The surface covered by this nanobody combined a strand and neighbouring helices, with hydrophobic side chains bordered by arginines. It belonged to a RelE/ParE family toxin from a type II toxin-antitoxin system of Salinarimonas.

The target sequence: MPARLRIAPAAARDLDKVRLWLRQPGSGRQASLALRNIAAAIADLASAPFRWPESVDHPRRRVRIVRGHTIVYRVEPDDPLLPAEETRVIVLRVFQPRQNRVLG

The starting binder: QVQLQESGGGLVQAGDSLRLSCAASGRTFSDDVMGWFRQAPGKEREFVAASDGSTLYADSVKGRFTISRNNAKNTVYLQMNSLKPEDTAVYYCVANLLEIRALYRDADFYTYWGQGTQVTVSS

Structure prediction before any mutation:
Amino acid sequence: MPARLRIAPAAARDLDKVRLWLRQPGSGRQASLALRNIAAAIADLASAPFRWPESVDHPRRRVRIVRGHTIVYRVEPDDPLLPAEETRVIVLRVFQPRQNRVLG
Amino acid sequence: QVQLQESGGGLVQAGDSLRLSCAASGRTFSDDVMGWFRQAPGKEREFVAASDGSTLYADSVKGRFTISRNNAKNTVYLQMNSLKPEDTAVYYCVANLLEIRALYRDADFYTYWGQGTQVTVSS
């Protein structure tokens, strides 16, 4: 049984911005696939709440990276020994990809 | 600016039907989820129905309420049959631009909310 999935208002707004960016005119098939992959990755957190590592900077927050996007979430209760169905996953933020090269 | 505007609420008697409408403006909703929540006085917001092409209903309304969409008019509808006093609430149209079905029952998932329309069902 999967965990209960919940979302913070800030994460819902993050997802709205991600969709608007990826659905701009001129976006191709790869943008559509990225959007579906991100949505699927969020849904899949409920199946394995403790699978992805805790954030280095923020204990008790977990991070999954998909298509360069960073999904920040937490699990309640934060007890990896519990079965998933006794927990809930709260998506806290979804950050867009960072620039990954040096700017001259 | 995205706006959702509900209409069709009112005072009816138990057993009556009502049809709510929600017109969306500011953008076209074609690959999104639209739905309905309700809130009775002193209670938390309650999921009613959502549509992303297929449908999802709260157990308390299944078989009595039907959600439908007219994408050409950018409008979602809620047909409410066999109304009960327990259905009395403010009904809110809701939307999100991304379809994550596991979140449709969570009020915090929806970034767009209408102003609400009152439905009152007297016994």
């Amino acid at each position: 049984m999967p965990a209960r999935l919940r979302i913070a208002p800030a994460a819902a707004r993050d997802l709205d911005k991600v969709r608007l960016w990826l659905r701009q005119p001129g976006s191709g098939r790869q943008a559509s696939l990225a959007l579906r992959n991100i949505a699927a990755a969020i849904a899949d957190l409920a199946s394995a709440p403790f699978r992805w590592p805790e954030s280095v900077d923020h204990p008790r927050r977990r991070v999954r990276i998909v298509r360069g996007h960073t999904i920040v979430y937490r699990v309640e209760p934060d007890d990896p020994l519990l079965p998933a169905e006794e927990t809930r996953v709260i998506v806290l933020r979804v950050f867009q990809p960072r620039q990954n090269r040096v700017l001259g | 600016q995205v706006q959702l505007q509900e209409s069709g609420g009112g005072l009816v008697q138990a057993g009556d039907s009502l049809r709510l409408s929600c017109a969306a403006s500011g953008r076209t909703f074609s690959d999104d989820v639209m739905g309905w929540f309700r809130q009775a006085p002193g209670k938390e917001r309650e999921f009613v129905a959502a549509s992303d092409g297929s449908t999802l209903y709260a157990d308390s309304v299944k078989g009595r309420f039907t959600i439908s969409r007219n994408n050409a008019k950018n409008t979602v509808y809620l047909q409410m049959n066999s109304l009960k006093p327990e259905d009395t609430a403010v009904y809110y149209c809701v939307a999100n631009l991304l379809e994550i079905r596991a979140l449709y029952r969570d009020a915090d998932f929806y970034t767009y909310w209408g102003q609400g329309t009152q439905v009152t069902v007297s016994s």

All structures and binding effects here came from computation rather than measurement. Residues are numbered sequentially along each chain, not by an antibody scheme.

At the start, the binder's CDR3 loop lay against the target strand at L5, R6 and I7 and the helices around L15 and A39, while CDR1 approached target R19. Each candidate was made from the incumbent, the best design so far, and compared with it.

## Candidate 1

Changing L to N at position 103 was predicted to weaken binding greatly. This CDR3 leucine had rested against target L5, R6 and I7, and with asparagine no reliable pose emerged. A polar amide may have suited that partly greasy spot poorly.

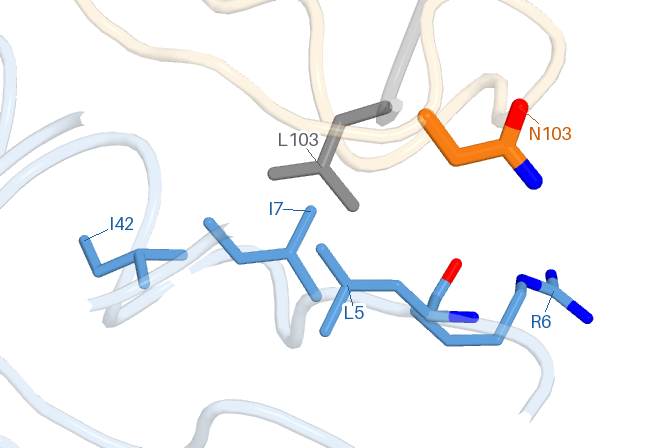
L to N at position 103, overlaid on the earlier pose, with the old side chain gray, the new one orange, and target L5, R6, I7 and I42 blue. Only one of the repeated predictions is pictured each time, with dashes for its possible hydrogen bonds; the discussion ignores those that don't recur across predictions.

## Candidate 2

With L to P at position 97, I to L at 100 and T to D at 111, the candidate scored far below the incumbent. Binder L97 had touched target D16, R19 and L20, while I100 met target A39 and I42, and T111 met target A12. The new pose was uncertain, and no single change could be blamed.

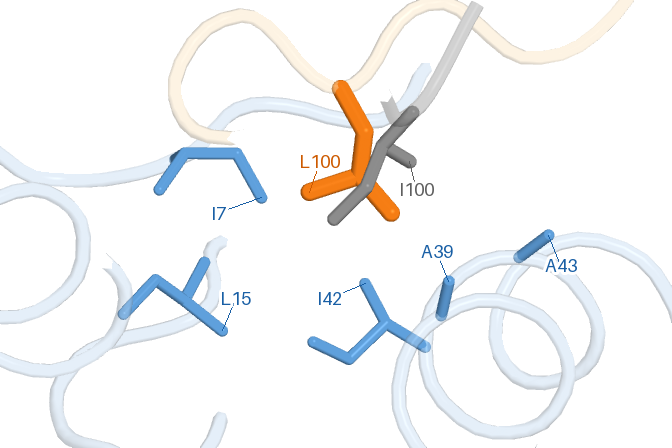
I to L at position 100, with target I7, L15, A39, I42 and A43.

## Candidate 3

Next came D to E at position 31, L to D at 97 and I to V at 100. The modelled interaction got much weaker, with no dependable pose. Binder D31 had only grazed target R19 and R23, so lost hydrophobic packing at the other two positions seemed the likelier cause.

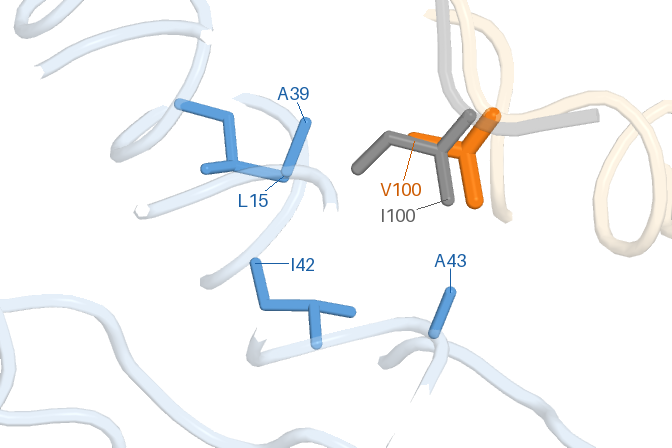
I to V at position 100, overlaid on the earlier pose, with target L15, A39, I42 and A43.

## Candidate 4

Combining L to D at position 98, A to V at 102 and Y to H at 112 was predicted to be highly deleterious. The original residues had, respectively, contacted target L15 and L35, touched target L5, and hydrogen-bonded to target D16. No clear pose remained, perhaps because aspartate brought charge into a hydrophobic patch.

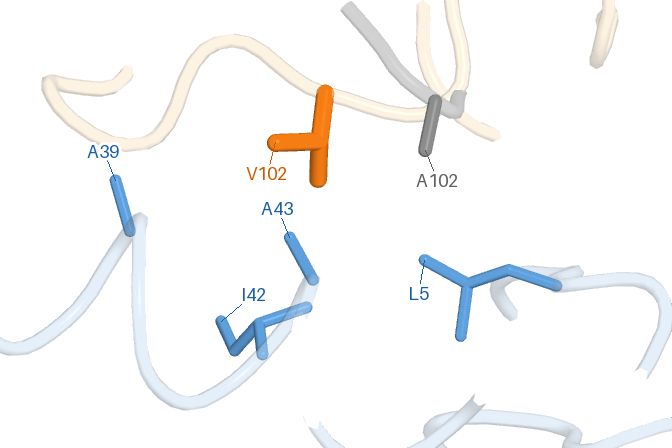
A to V at position 102, overlaid on the earlier pose, with target L5, A39, I42 and A43.

## Candidate 5

A to S at position 107 scored far below the incumbent. This CDR3 alanine had no persistent target contact, so the contacts did not explain why the binder could no longer be placed reliably.

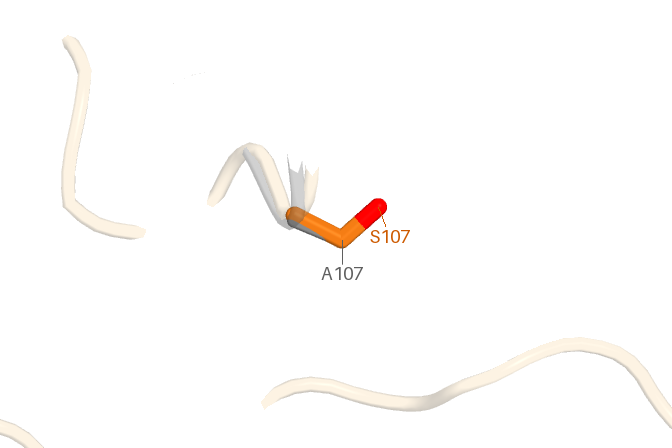
A to S at position 107, overlaid on the earlier pose, with no target residue near enough to draw.

## Candidate 6

D to N at position 106 was predicted to be severely damaging. The aspartate had formed a salt bridge with target R6 and a hydrogen bond to the backbone of target I7. The pose became uncertain, suggesting that this arrangement depended on the charge.

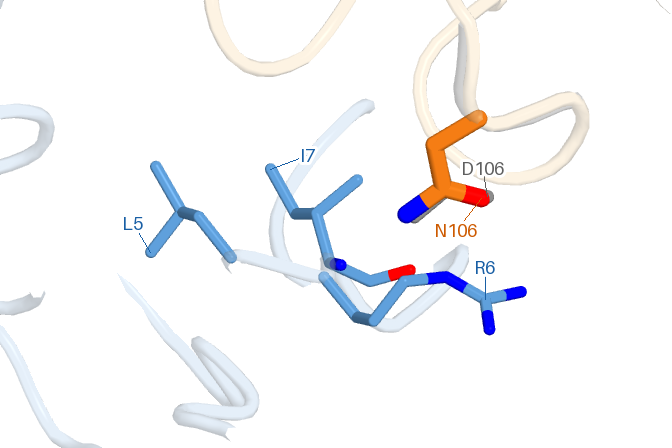
D to N at position 106, overlaid on the earlier pose, with target L5, R6 and I7.

## Candidate 7

L to A at position 103 was predicted to strengthen binding, and this became the incumbent. Alanine only brushed target L5, and the pose shifted. Binder L98 gained target A39, binder I100 gained target L5, and binder D106 left target R6 and I7 for R4.

Why might alanine help where asparagine had not? Being small and nonpolar, it may have let the loop resettle without burying an amide.

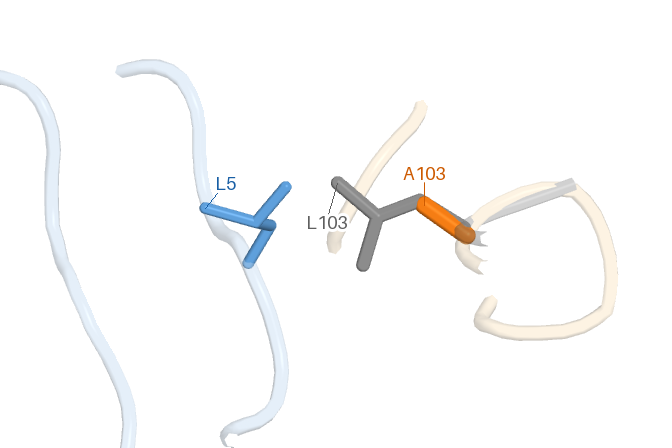
L to A at position 103, with the old binder overlaid on the new pose beside target L5.

## Candidate 8

The changes L to R at position 97, L to I at 98 and Y to H at 112 made the modelled interaction far weaker. Between them, the leucines had covered target I7, L15, R19 and A39. No convincing pose survived. Arginine near target R19 may have been repelled, though that change was not isolated.

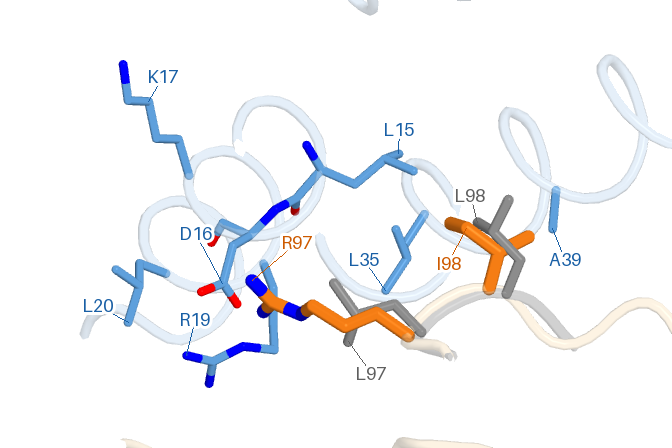
L to I at position 98 and L to R at 97, overlaid on the earlier pose, with target L15, D16, R19, L20, L35 and A39.

## Candidate 9

D to N at position 106, now in the shifted pose, was predicted to weaken binding. The residue traded contact with target R4 for a hydrogen bond to the backbone of target L5. Binder D32 gained a salt bridge to target R19, and binder F109 packed against target L5, but losing charge near target R4 may have outweighed these gains.

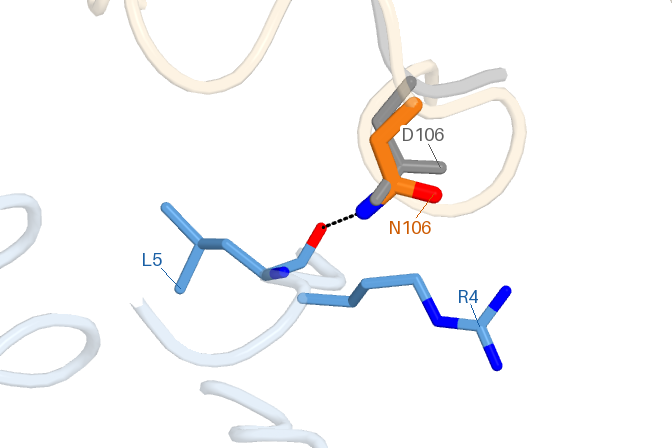
D to N at position 106, with target R4 and L5.

## Candidate 10

T to S at position 28, I to L at 100 and F to W at 109 together scored far below the incumbent. Binder T28 had scarcely reached the target, but I100 had nestled among target L5, A39, I42 and A43, and F109 lay against target I7. Reshaping these hydrophobic contacts may explain why no firm pose was found.

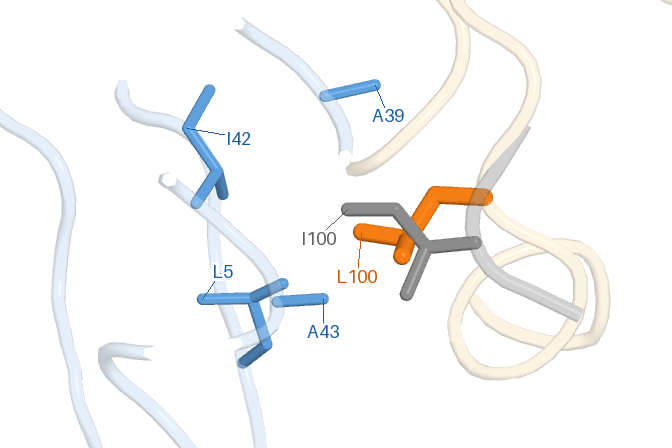
I to L at position 100, with target L5, A39, I42 and A43.

## Candidate 11

With D to E at position 108, the modelled interaction got weaker. Aspartate had formed salt bridges with target R6 and R88. Glutamate kept only the bridge to R88, although binder D32 gained one to target R19. The longer side chain probably placed the same charge less well.

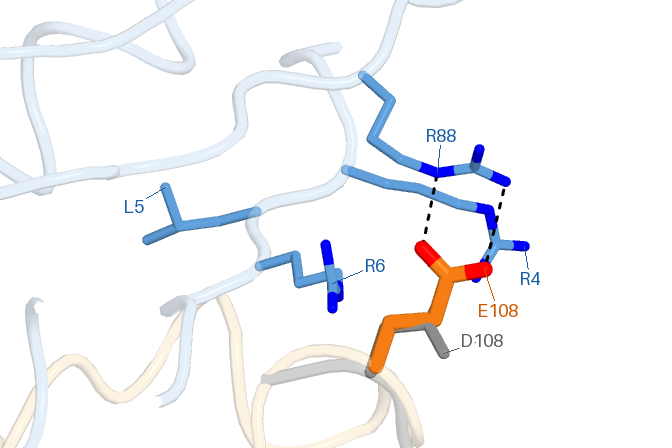
D to E at position 108, with target R4, L5, R6 and R88.

## Candidate 12

This candidate carried R to Y at position 27, D to N at 106 and F to W at 109, a set predicted to be very damaging. Its pose was unresolved. Tyrosine could not keep binder R27's salt bridge to target D16, and tryptophan may have crowded the target strand.

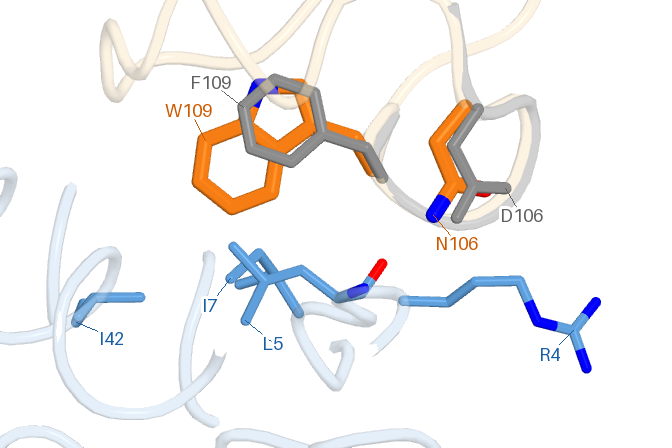
D to N at position 106 and F to W at 109, overlaid on the earlier pose, with target R4, L5, I7 and I42.

## Candidate 13

F to D at position 109 was predicted to weaken binding sharply. Phenylalanine had leaned on target I7 while its backbone hydrogen-bonded to that of target L5. Aspartate gave no trustworthy pose, plausibly because a carboxylate could not replace the ring against a hydrophobic surface.

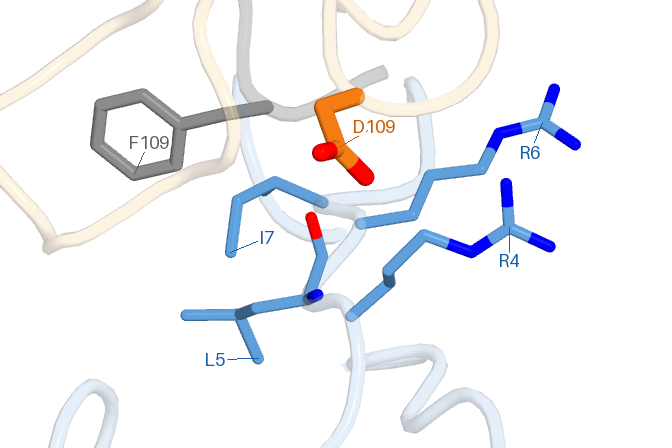
F to D at position 109, with target R4, L5, R6 and I7.

## Candidate 14

After R to D at position 27, N to A at 96 and D to S at 106, the modelled interaction got much weaker. Binder R27 had paired with target D16, N96 had skimmed target I7, and D106 had met target R4. Disrupted charge pairing was one possible reason for the uncertain pose.

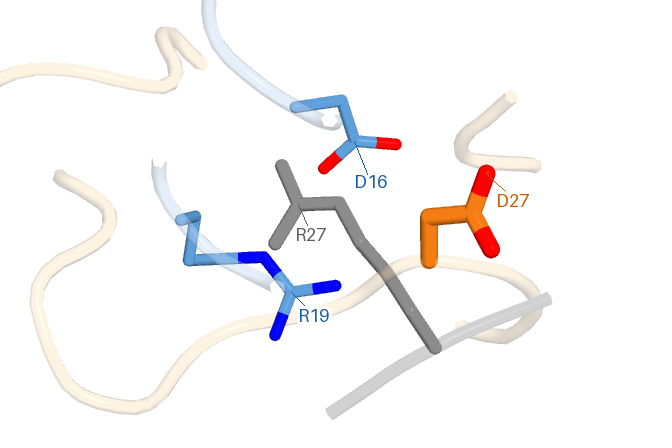
R to D at position 27, overlaid on the earlier pose, with target D16 and R19.

## Candidate 15

N to S at position 96, L to P at 97 and D to N at 106 were together predicted to be beneficial, and all were carried forward. Proline sat against target A12 and L15, where leucine had met L15 and R19, and binder D32 gained a salt bridge to target R19. Binder S96 had no lasting contact, and N106 only grazed target R4.

Proline may have stiffened the loop helpfully, but it was never tested alone. Asparagine at 106 had scored below the incumbent by itself, so context evidently mattered.

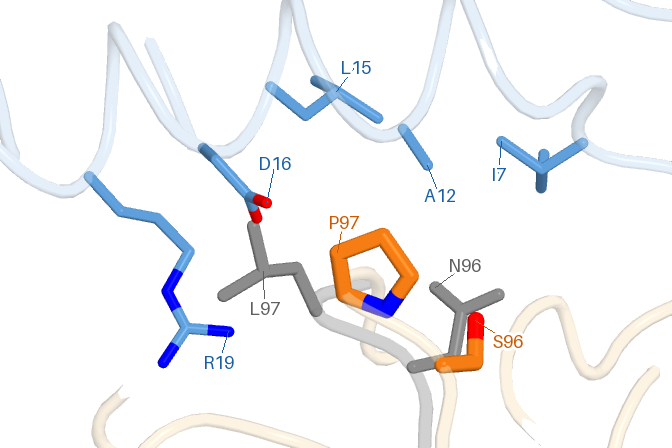
L to P at position 97 and N to S at 96, with target I7, A12, L15, D16 and R19.

## Candidate 16

With T to S at position 28, E to R at 99 and A to S at 107, the candidate scored above the incumbent and replaced it. Neither serine held a steady contact, and position 99 still only brushed target A39. Elsewhere, binder D31 gained a salt bridge to target R19. The benefit was perhaps indirect, and the contacts did not explain why serine at 107 was now accommodated.

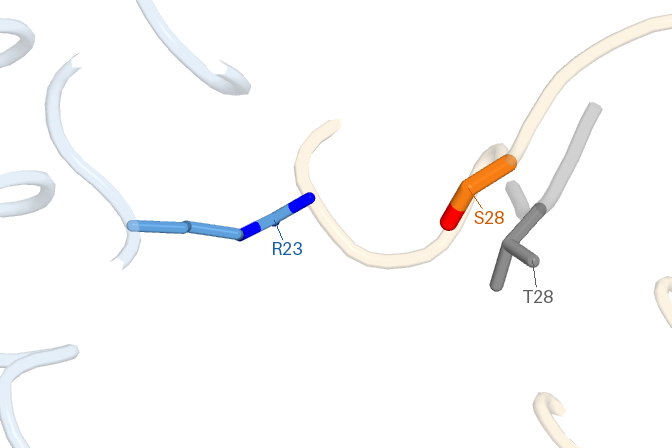
T to S at position 28, with target R23.

## Candidate 17

D to N at position 32, I to K at 100 and Y to T at 112 were predicted to be strongly deleterious as a group. Binder D32 had lightly touched target R19, and Y112 had rested on target A12. No reliable pose emerged, most plausibly because lysine brought charge into the patch of target L5, A39, I42 and A43.

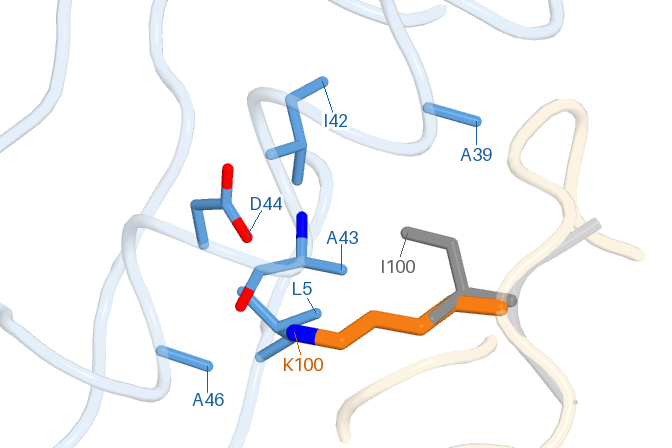
I to K at position 100, overlaid on the earlier pose, with target L5, A39, I42, A43, D44 and A46.

## What the predictions favored

The best design was candidate 16, which scored far above the start. It carried S28, S96, P97, R99, A103, N106 and S107.

Its sequence: QVQLQESGGGLVQAGDSLRLSCAASGRSFSDDVMGWFRQAPGKEREFVAASDGSTLYADSVKGRFTISRNNAKNTVYLQMNSLKPEDTAVYYCVASPLRIRAAYRNSDFYTYWGQGTQVTVSS

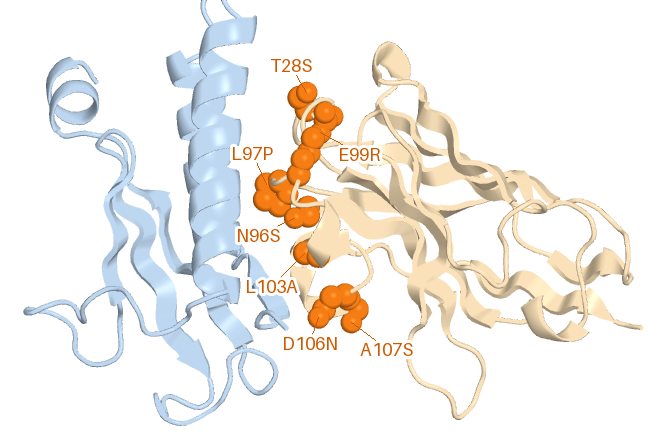
The final complex, with the target pale blue, the binder pale orange and side chains that differ from the start as orange spheres.

The predictions favored a hydrophobic CDR3 centre: binder P97 against target I7, A12 and L15, binder L98 reaching from target I7 and L15 to A39 and I42, and binder I100 among target L5, A39, I42 and A43. Binder F109 and T111 hydrogen-bonded to the target strand's backbone, with the phenylalanine ring covering target L5 and I7, while binder Y112 covered target A12.

Around that centre, they favored complementary charges: binder R27 with target D16, binder D31 with target R19 and R23, and a short aspartate at binder 108 with target R4 and R88. At binder 103, they preferred alanine to leucine or asparagine.

They argued against charge at binder 109 and a longer acid at 108. Less certainly, since these changes came in groups, they also argued against tryptophan at 109 and charge at 97, 98 or 100.